User: How does this antibody Fv sit on its target, an XRE family transcriptional regulator from Paenibacillus, or possibly one domain of it?

Target: MTRIQFRLVEARKKNGLTPNQVSEATGIDMRTLSGLEKGVLRPDPEKLSKLAKLYEVSVDWLRGHINNPKTTLSEDEKAAANAITSYDLAAFLEQPFEHNGKPLNREAKKKLYVMAQLLLDQDD

Starting design: VH: EVQLVESGGGLVQPGGSLRLSCAASGFTVSDYAIHWVRQAPGKGLEWVAAIHLKYRLIYYADSVKGRFTISADTSKNTAYLQMNSLRAEDTAVYYCSRFDGKGALDVWGQGTLVTVSS VL: DIQMTQSPSSLSASVGDRVTITCRASQDIDDELAWYQQKPGKAPKLLIYSATSLQSGVPSRFSGSRSGTDFTLTISSLQPEDFATYYCQQDYTDPLTFGQGTKVEIK

Reply: Structures and binding effects alike are computed estimates that experiments would have to confirm. Numbering is sequential along each chain; H: and L: mark heavy and light chain residues, and unprefixed residues are the target's.

In CDR-H2, H:His52, H:Lys54 and H:Tyr55 hydrogen-bond to Asn15, and H:Lys54 pairs with Glu56. H:Leu57 and H:Tyr59 rest against Gln21, while CDR-H3's H:Phe99 covers loop residues Gly16 and Thr18. Acidic CDR-L1 forms salt bridges with Arg12, Lys13 and Lys38, and CDR-L3 gathers around Pro19 and Asn20.

User: What does H:p.Tyr55Phe + H:p.Gly103Met do?

Reply: Predicted affinity stays about level, and the starting design remains the incumbent. H:Tyr55 lies against Asn15, Leu17 and Leu54 and hydrogen-bonds to Asn15 and the Leu54 backbone. Phenylalanine keeps the ring without the hydroxyl, while methionine adds bulk where H:Gly103 grazes Lys13. The variant's pose is uncertain, so its contacts cannot explain the result.

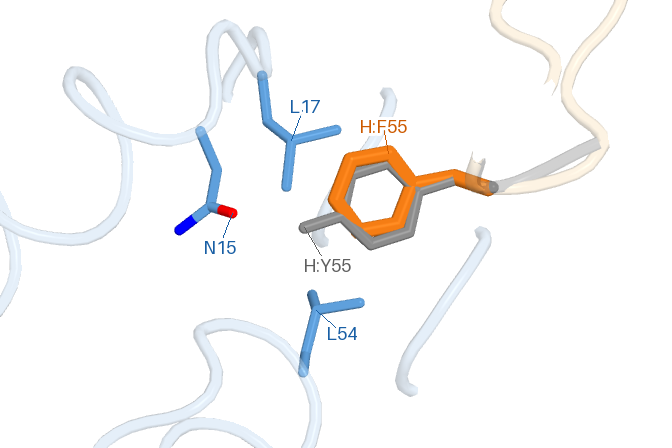
H:p.Tyr55Phe is shown with the old side chain gray, the new one orange, and target Asn15, Leu17 and Leu54 blue. Here and below, any dashes link polar atoms that lie close in one sampled model; the text goes by what most predictions agree on, which may be fewer bonds.

User: And H:p.Gly101Asp + L:p.Asp91Arg?

Reply: This pair is predicted to boost binding and becomes the incumbent. In CDR-H3, H:Asp101 leans against Lys14, replacing glycine's backbone hydrogen bond to it. An acid plausibly suits this basic helix, though no salt bridge appears. L:Asp91 only skims Thr18 and Pro19, whereas L:Arg91 puts positive charge near Lys13, which loses its salt bridge with L:Glu32. The contacts do not readily explain the gain.

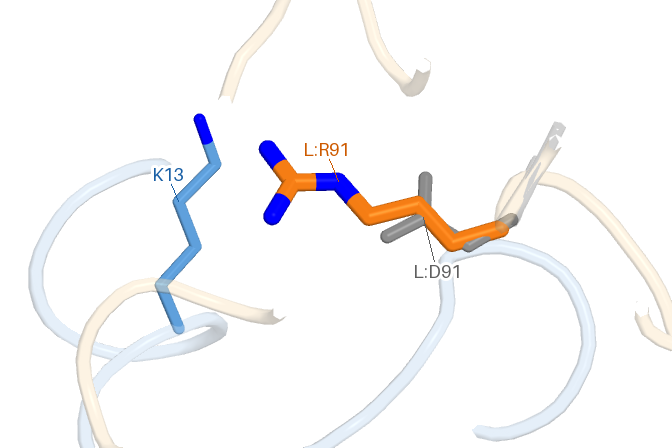
L:p.Asp91Arg is shown beside target Lys13.

User: How does H:p.Lys54Asn + L:p.Asp94Leu compare?

Reply: Predicted affinity falls sharply, so neither change is kept. Asparagine lacks the charge that pairs H:Lys54 with Glu56, and leucine brings a nonpolar side chain where L:Asp94 hydrogen-bonds to Asn20 and Gln21. Either could be costly, but no reliable pose emerges.

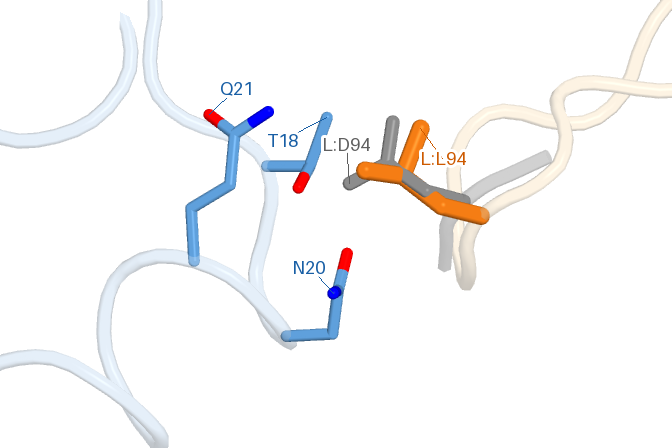
L:p.Asp94Leu is overlaid on the earlier design's pose, with target Thr18, Asn20 and Gln21.

User: What about H:p.Asp101Ile + L:p.Tyr92Ala?

Reply: It is a much poorer predicted binder and is dropped. Isoleucine removes the acid beside Lys14, and alanine removes the CDR-L3 ring covering Pro19 and Met30. Exposing that nonpolar patch may hurt, although the variant cannot be placed with confidence.

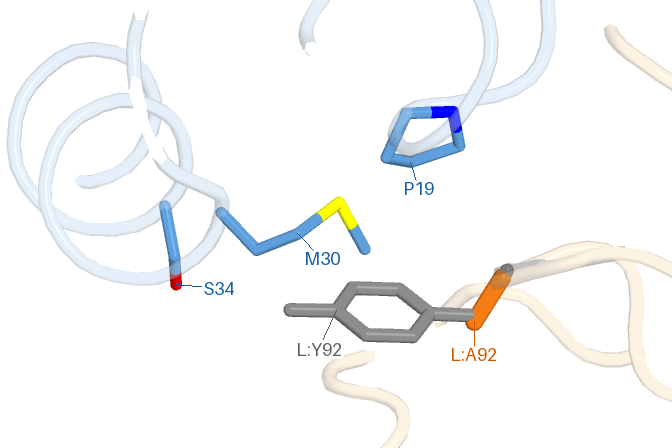
L:p.Tyr92Ala is overlaid on the earlier design's pose, with target Pro19, Met30 and Ser34.

User: What happens with H:p.Tyr55Ile + H:p.Leu57Ser?

Reply: Predicted affinity decreases, and the incumbent stands. H:Ile55 touches only Leu17, giving up Asn15 and Leu54, and H:Ser57 loses leucine's contact with Gln21. H:Tyr59 also loses its hydrogen bond to Glu24, and L:Asp94 ends up near that like charge. The smaller side chains seem to cover this surface less well.

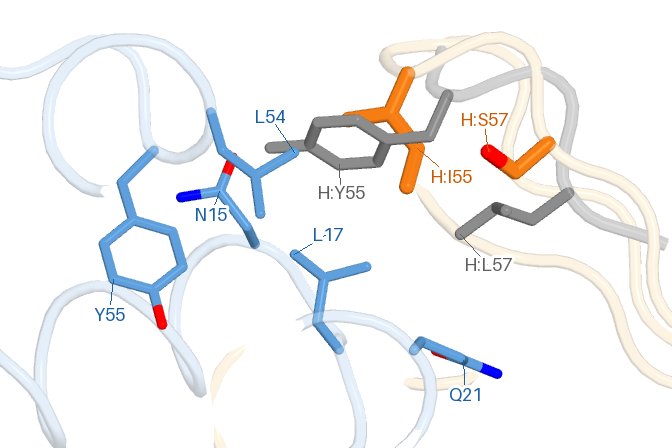
H:p.Tyr55Ile + H:p.Leu57Ser is shown with target Asn15, Leu17, Gln21, Leu54 and Tyr55.

User: And H:p.Lys102Leu + L:p.Asp94Tyr?

Reply: By the model, it is far less likely to bind, so it is set aside. H:Lys102 only brushes Lys13, leaving little direct contact for leucine to disrupt. Tyrosine may be too bulky for the site L:Asp94 occupies beside Asn20 and Gln21, but without a dependable pose that is conjecture.

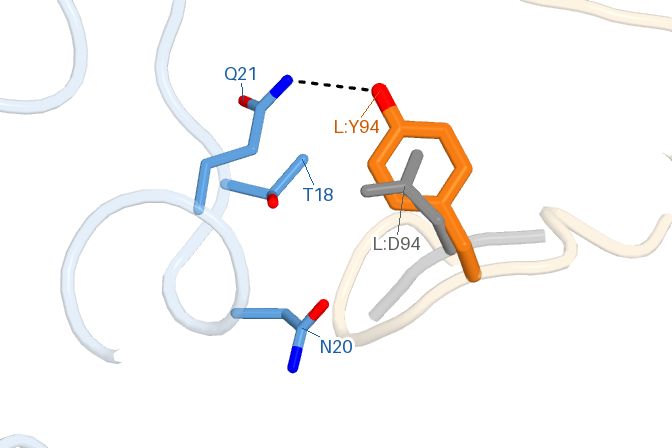
L:p.Asp94Tyr is shown with target Thr18, Asn20 and Gln21.

User: How does H:p.Tyr55Phe + H:p.Lys102Leu fare?

Reply: The pair is predicted to diminish binding greatly and is discarded. It removes the hydroxyl near Asn15 and Leu54 and the charge near Lys13, and its pose is unresolved. Both variants with H:Leu102 drop steeply, while the earlier one with H:Phe55 holds level. That casts suspicion on leucine, perhaps through an effect on CDR-H3's shape, without isolating it.

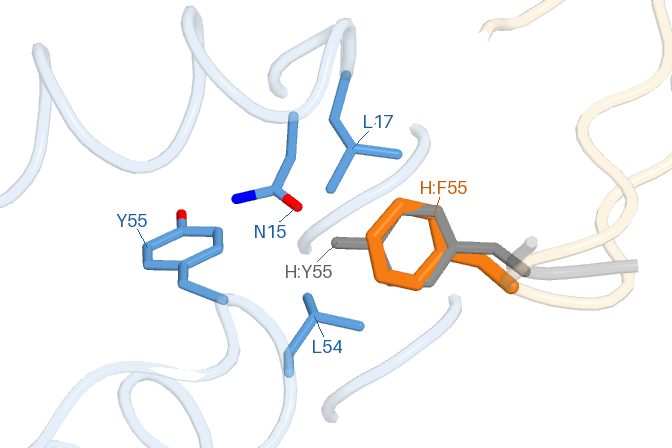
H:p.Tyr55Phe is shown with target Asn15, Leu17, Leu54 and Tyr55.

User: What about H:p.Tyr59Leu + H:p.Lys102Glu?

Reply: Predicted affinity falls, leaving the incumbent in place. H:Tyr59 rests on Gln21 and hydrogen-bonds to Glu24, a bond leucine's side chain cannot make. Glutamate might be expected to suit nearby Lys13, but the pose is too uncertain to show whether they meet.

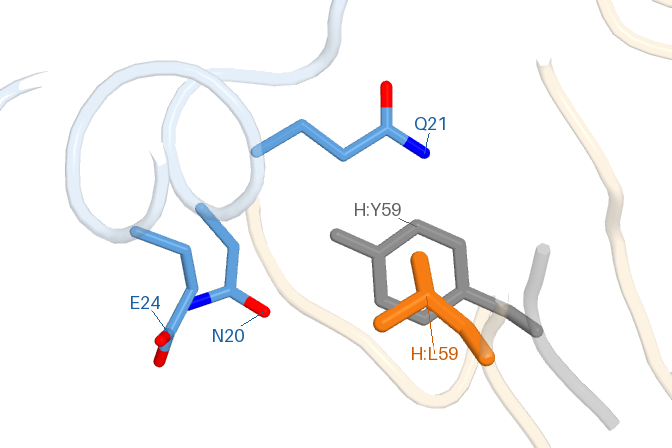
H:p.Tyr59Leu is shown with target Asn20, Gln21 and Glu24.

User: And H:p.Tyr55Ser + L:p.Tyr92Asn?

Reply: This is a far poorer predicted binder and is not kept. Small polar side chains replace two rings, one over Leu17 and Leu54, the other over Pro19 and Met30. Lost nonpolar contact is a reasonable explanation, though there is no trustworthy pose to check it against.

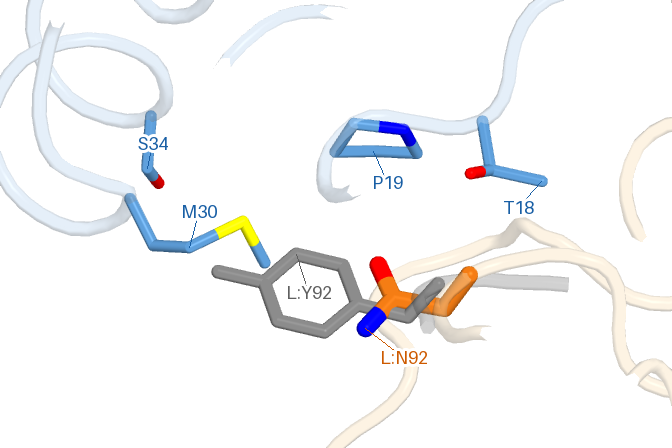
L:p.Tyr92Asn is shown with target Thr18, Pro19, Met30 and Ser34.

User: What does H:p.Tyr55Phe + L:p.Asp94Glu do?

Reply: Predicted affinity rises substantially, making this the incumbent. H:Phe55 loses tyrosine's hydrogen bonds but still lies against Asn15, Leu17 and Leu54, so the hydroxyl appears dispensable. L:Glu94, one carbon longer than aspartate, hydrogen-bonds to Thr18 as well as Asn20 and Gln21. Elsewhere, H:Tyr59 settles against Glu24, and L:Glu32 regains its Lys13 salt bridge and is no longer close to acidic Glu37. Glutamate's reach may be important, but neither change is tested alone.

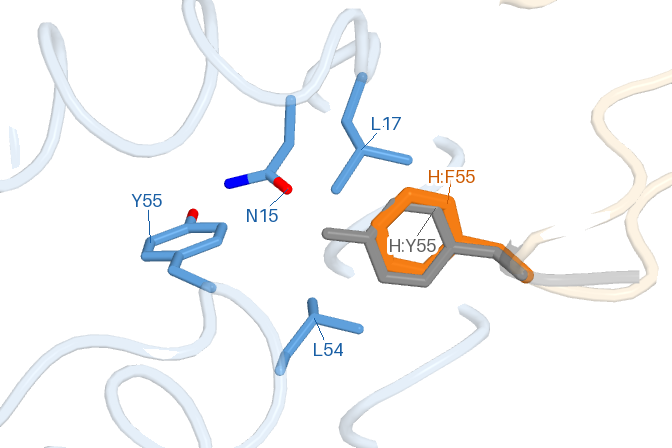
H:p.Tyr55Phe is shown among target Asn15, Leu17, Leu54 and Tyr55.

User: How about L:p.Ser50Lys + L:p.Tyr92Phe?

Reply: The model makes it less likely to bind, so the incumbent stays. In CDR-L2, serine's hydrogen bond to Lys13 gives way to a like charge beside it. L:Asp31 loses a salt bridge with Lys13, and L:Glu32 again nears Glu37. L:Phe92 preserves the contacts with Pro19, Met30 and the Asn20 backbone, so repulsion from L:Lys50 seems the likelier cause.

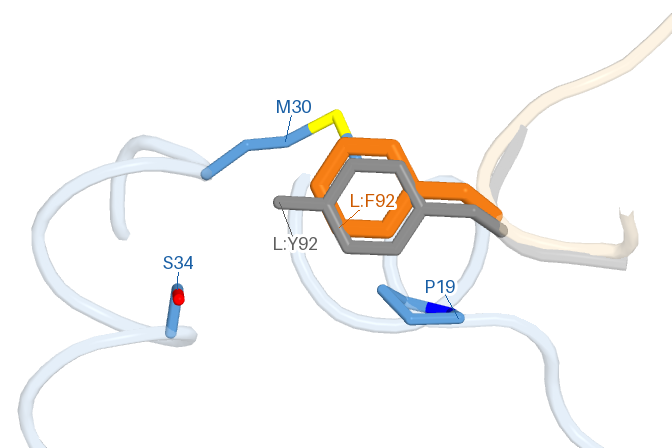
L:p.Tyr92Phe is shown with target Pro19, Met30 and Ser34.

User: And L:p.Arg91Thr + L:p.Tyr92Trp?

Reply: Predicted affinity increases, and this variant becomes the incumbent. L:Thr91 removes the positive charge near Lys13 and lightly touches Thr18 and Pro19. L:Trp92 keeps tyrosine's contacts and extends across Arg31 and Ser34. L:Asp28 and L:Asp30 gain salt bridges with Arg31, though L:Asp28 loses Lys38 and L:Asp31 loses Lys13. Less repulsion and broader ring contact could both contribute.

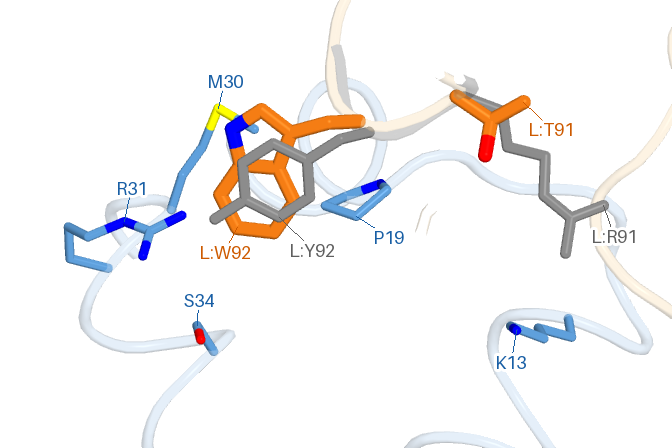
L:p.Arg91Thr + L:p.Tyr92Trp is shown with target Lys13, Pro19, Met30, Arg31 and Ser34.

User: What happens with H:p.Leu57Lys + H:p.Phe99Ala?

Reply: Together they are predicted to diminish binding, and neither is carried forward. H:Lys57 trades leucine's Gln21 contact for a salt bridge with Glu24, while H:Ala99 leaves Gly16 and Thr18 without their covering ring. L:Thr93 loses its Asn20 hydrogen bond and Met30 contact, and framework L:Arg66 comes near Lys38. The new salt bridge apparently cannot offset those costs.

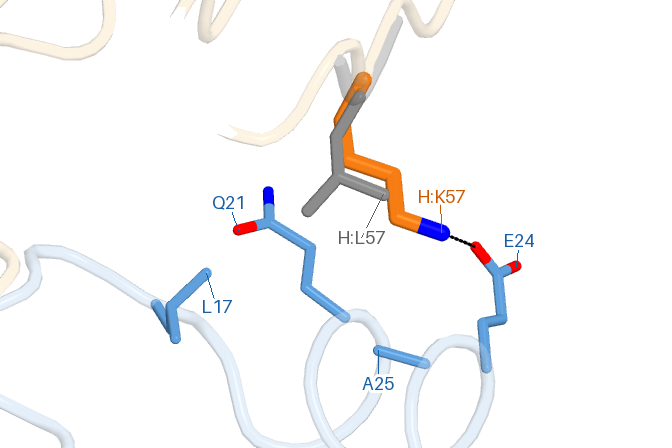
H:p.Leu57Lys is shown with target Leu17, Gln21, Glu24 and Ala25.

User: How does H:p.Leu57Trp + H:p.Tyr59Ser compare?

Reply: It is a poorer predicted binder than the incumbent. H:Trp57 spans Gln21 and Glu24, where leucine reaches only Gln21, but H:Ser59 loses tyrosine's contact with both, including the Glu24 hydrogen bond. L:Trp92 also slips off Ser34, and L:Thr93 off Met30. A ring at H:57 seems not to substitute for the tyrosine at H:59.

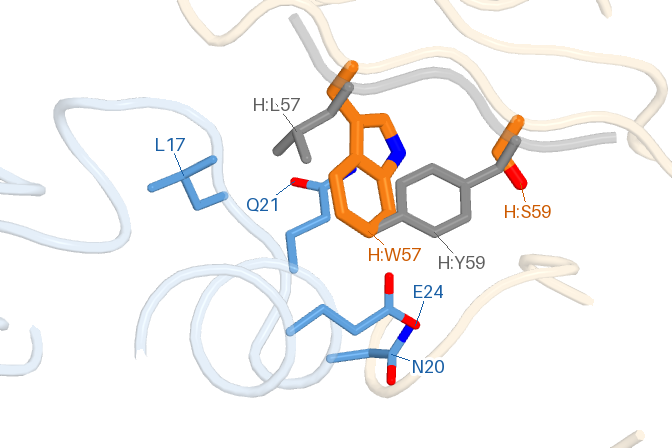
H:p.Leu57Trp + H:p.Tyr59Ser is shown with target Leu17, Asn20, Gln21 and Glu24.

User: Which design is best overall?

Reply: The best carries H:p.Tyr55Phe + H:p.Gly101Asp + L:p.Asp91Thr + L:p.Tyr92Trp + L:p.Asp94Glu relative to the start. Its predicted affinity is far higher, and its interface is modelled with confidence.

Final design: VH: EVQLVESGGGLVQPGGSLRLSCAASGFTVSDYAIHWVRQAPGKGLEWVAAIHLKFRLIYYADSVKGRFTISADTSKNTAYLQMNSLRAEDTAVYYCSRFDDKGALDVWGQGTLVTVSS VL: DIQMTQSPSSLSASVGDRVTITCRASQDIDDELAWYQQKPGKAPKLLIYSATSLQSGVPSRFSGSRSGTDFTLTISSLQPEDFATYYCQQTWTEPLTFGQGTKVEIK

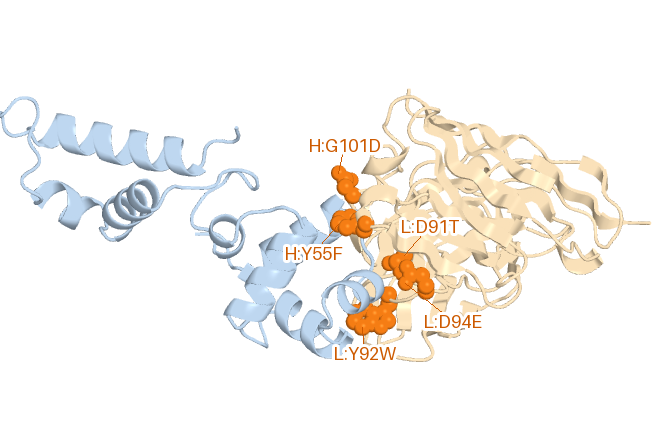
The final complex shows the target in pale blue, the binder in pale orange, and side chains that differ from the start as orange spheres.

User: What does this target want from a binder?

Reply: The predictions favor aromatic rings at four sites: H:Phe55 over Leu17 and Leu54, H:Tyr59 against Gln21 and Glu24, H:Phe99 over Gly16 and Thr18, and L:Trp92 across Pro19 and Met30. They favor glutamate at L:94 for hydrogen bonds with Thr18, Asn20 and Gln21. Acids at L:28, L:30, L:32 and H:101 complement the basic surface of Arg12, Lys13, Lys14, Arg31 and Lys38, while small polar residues suit L:50 and L:91. H:Lys54, paired with Glu56, and H:Leu57, against Gln21, are worth keeping.

The predictions argue against replacing the rings with smaller, nonaromatic side chains, putting leucine or tyrosine at L:94, or placing leucine at H:102. Positive charge near Lys13 also looks best avoided, although one improved variant carries it. Because every variant combines changes, these preferences at single positions remain inferences.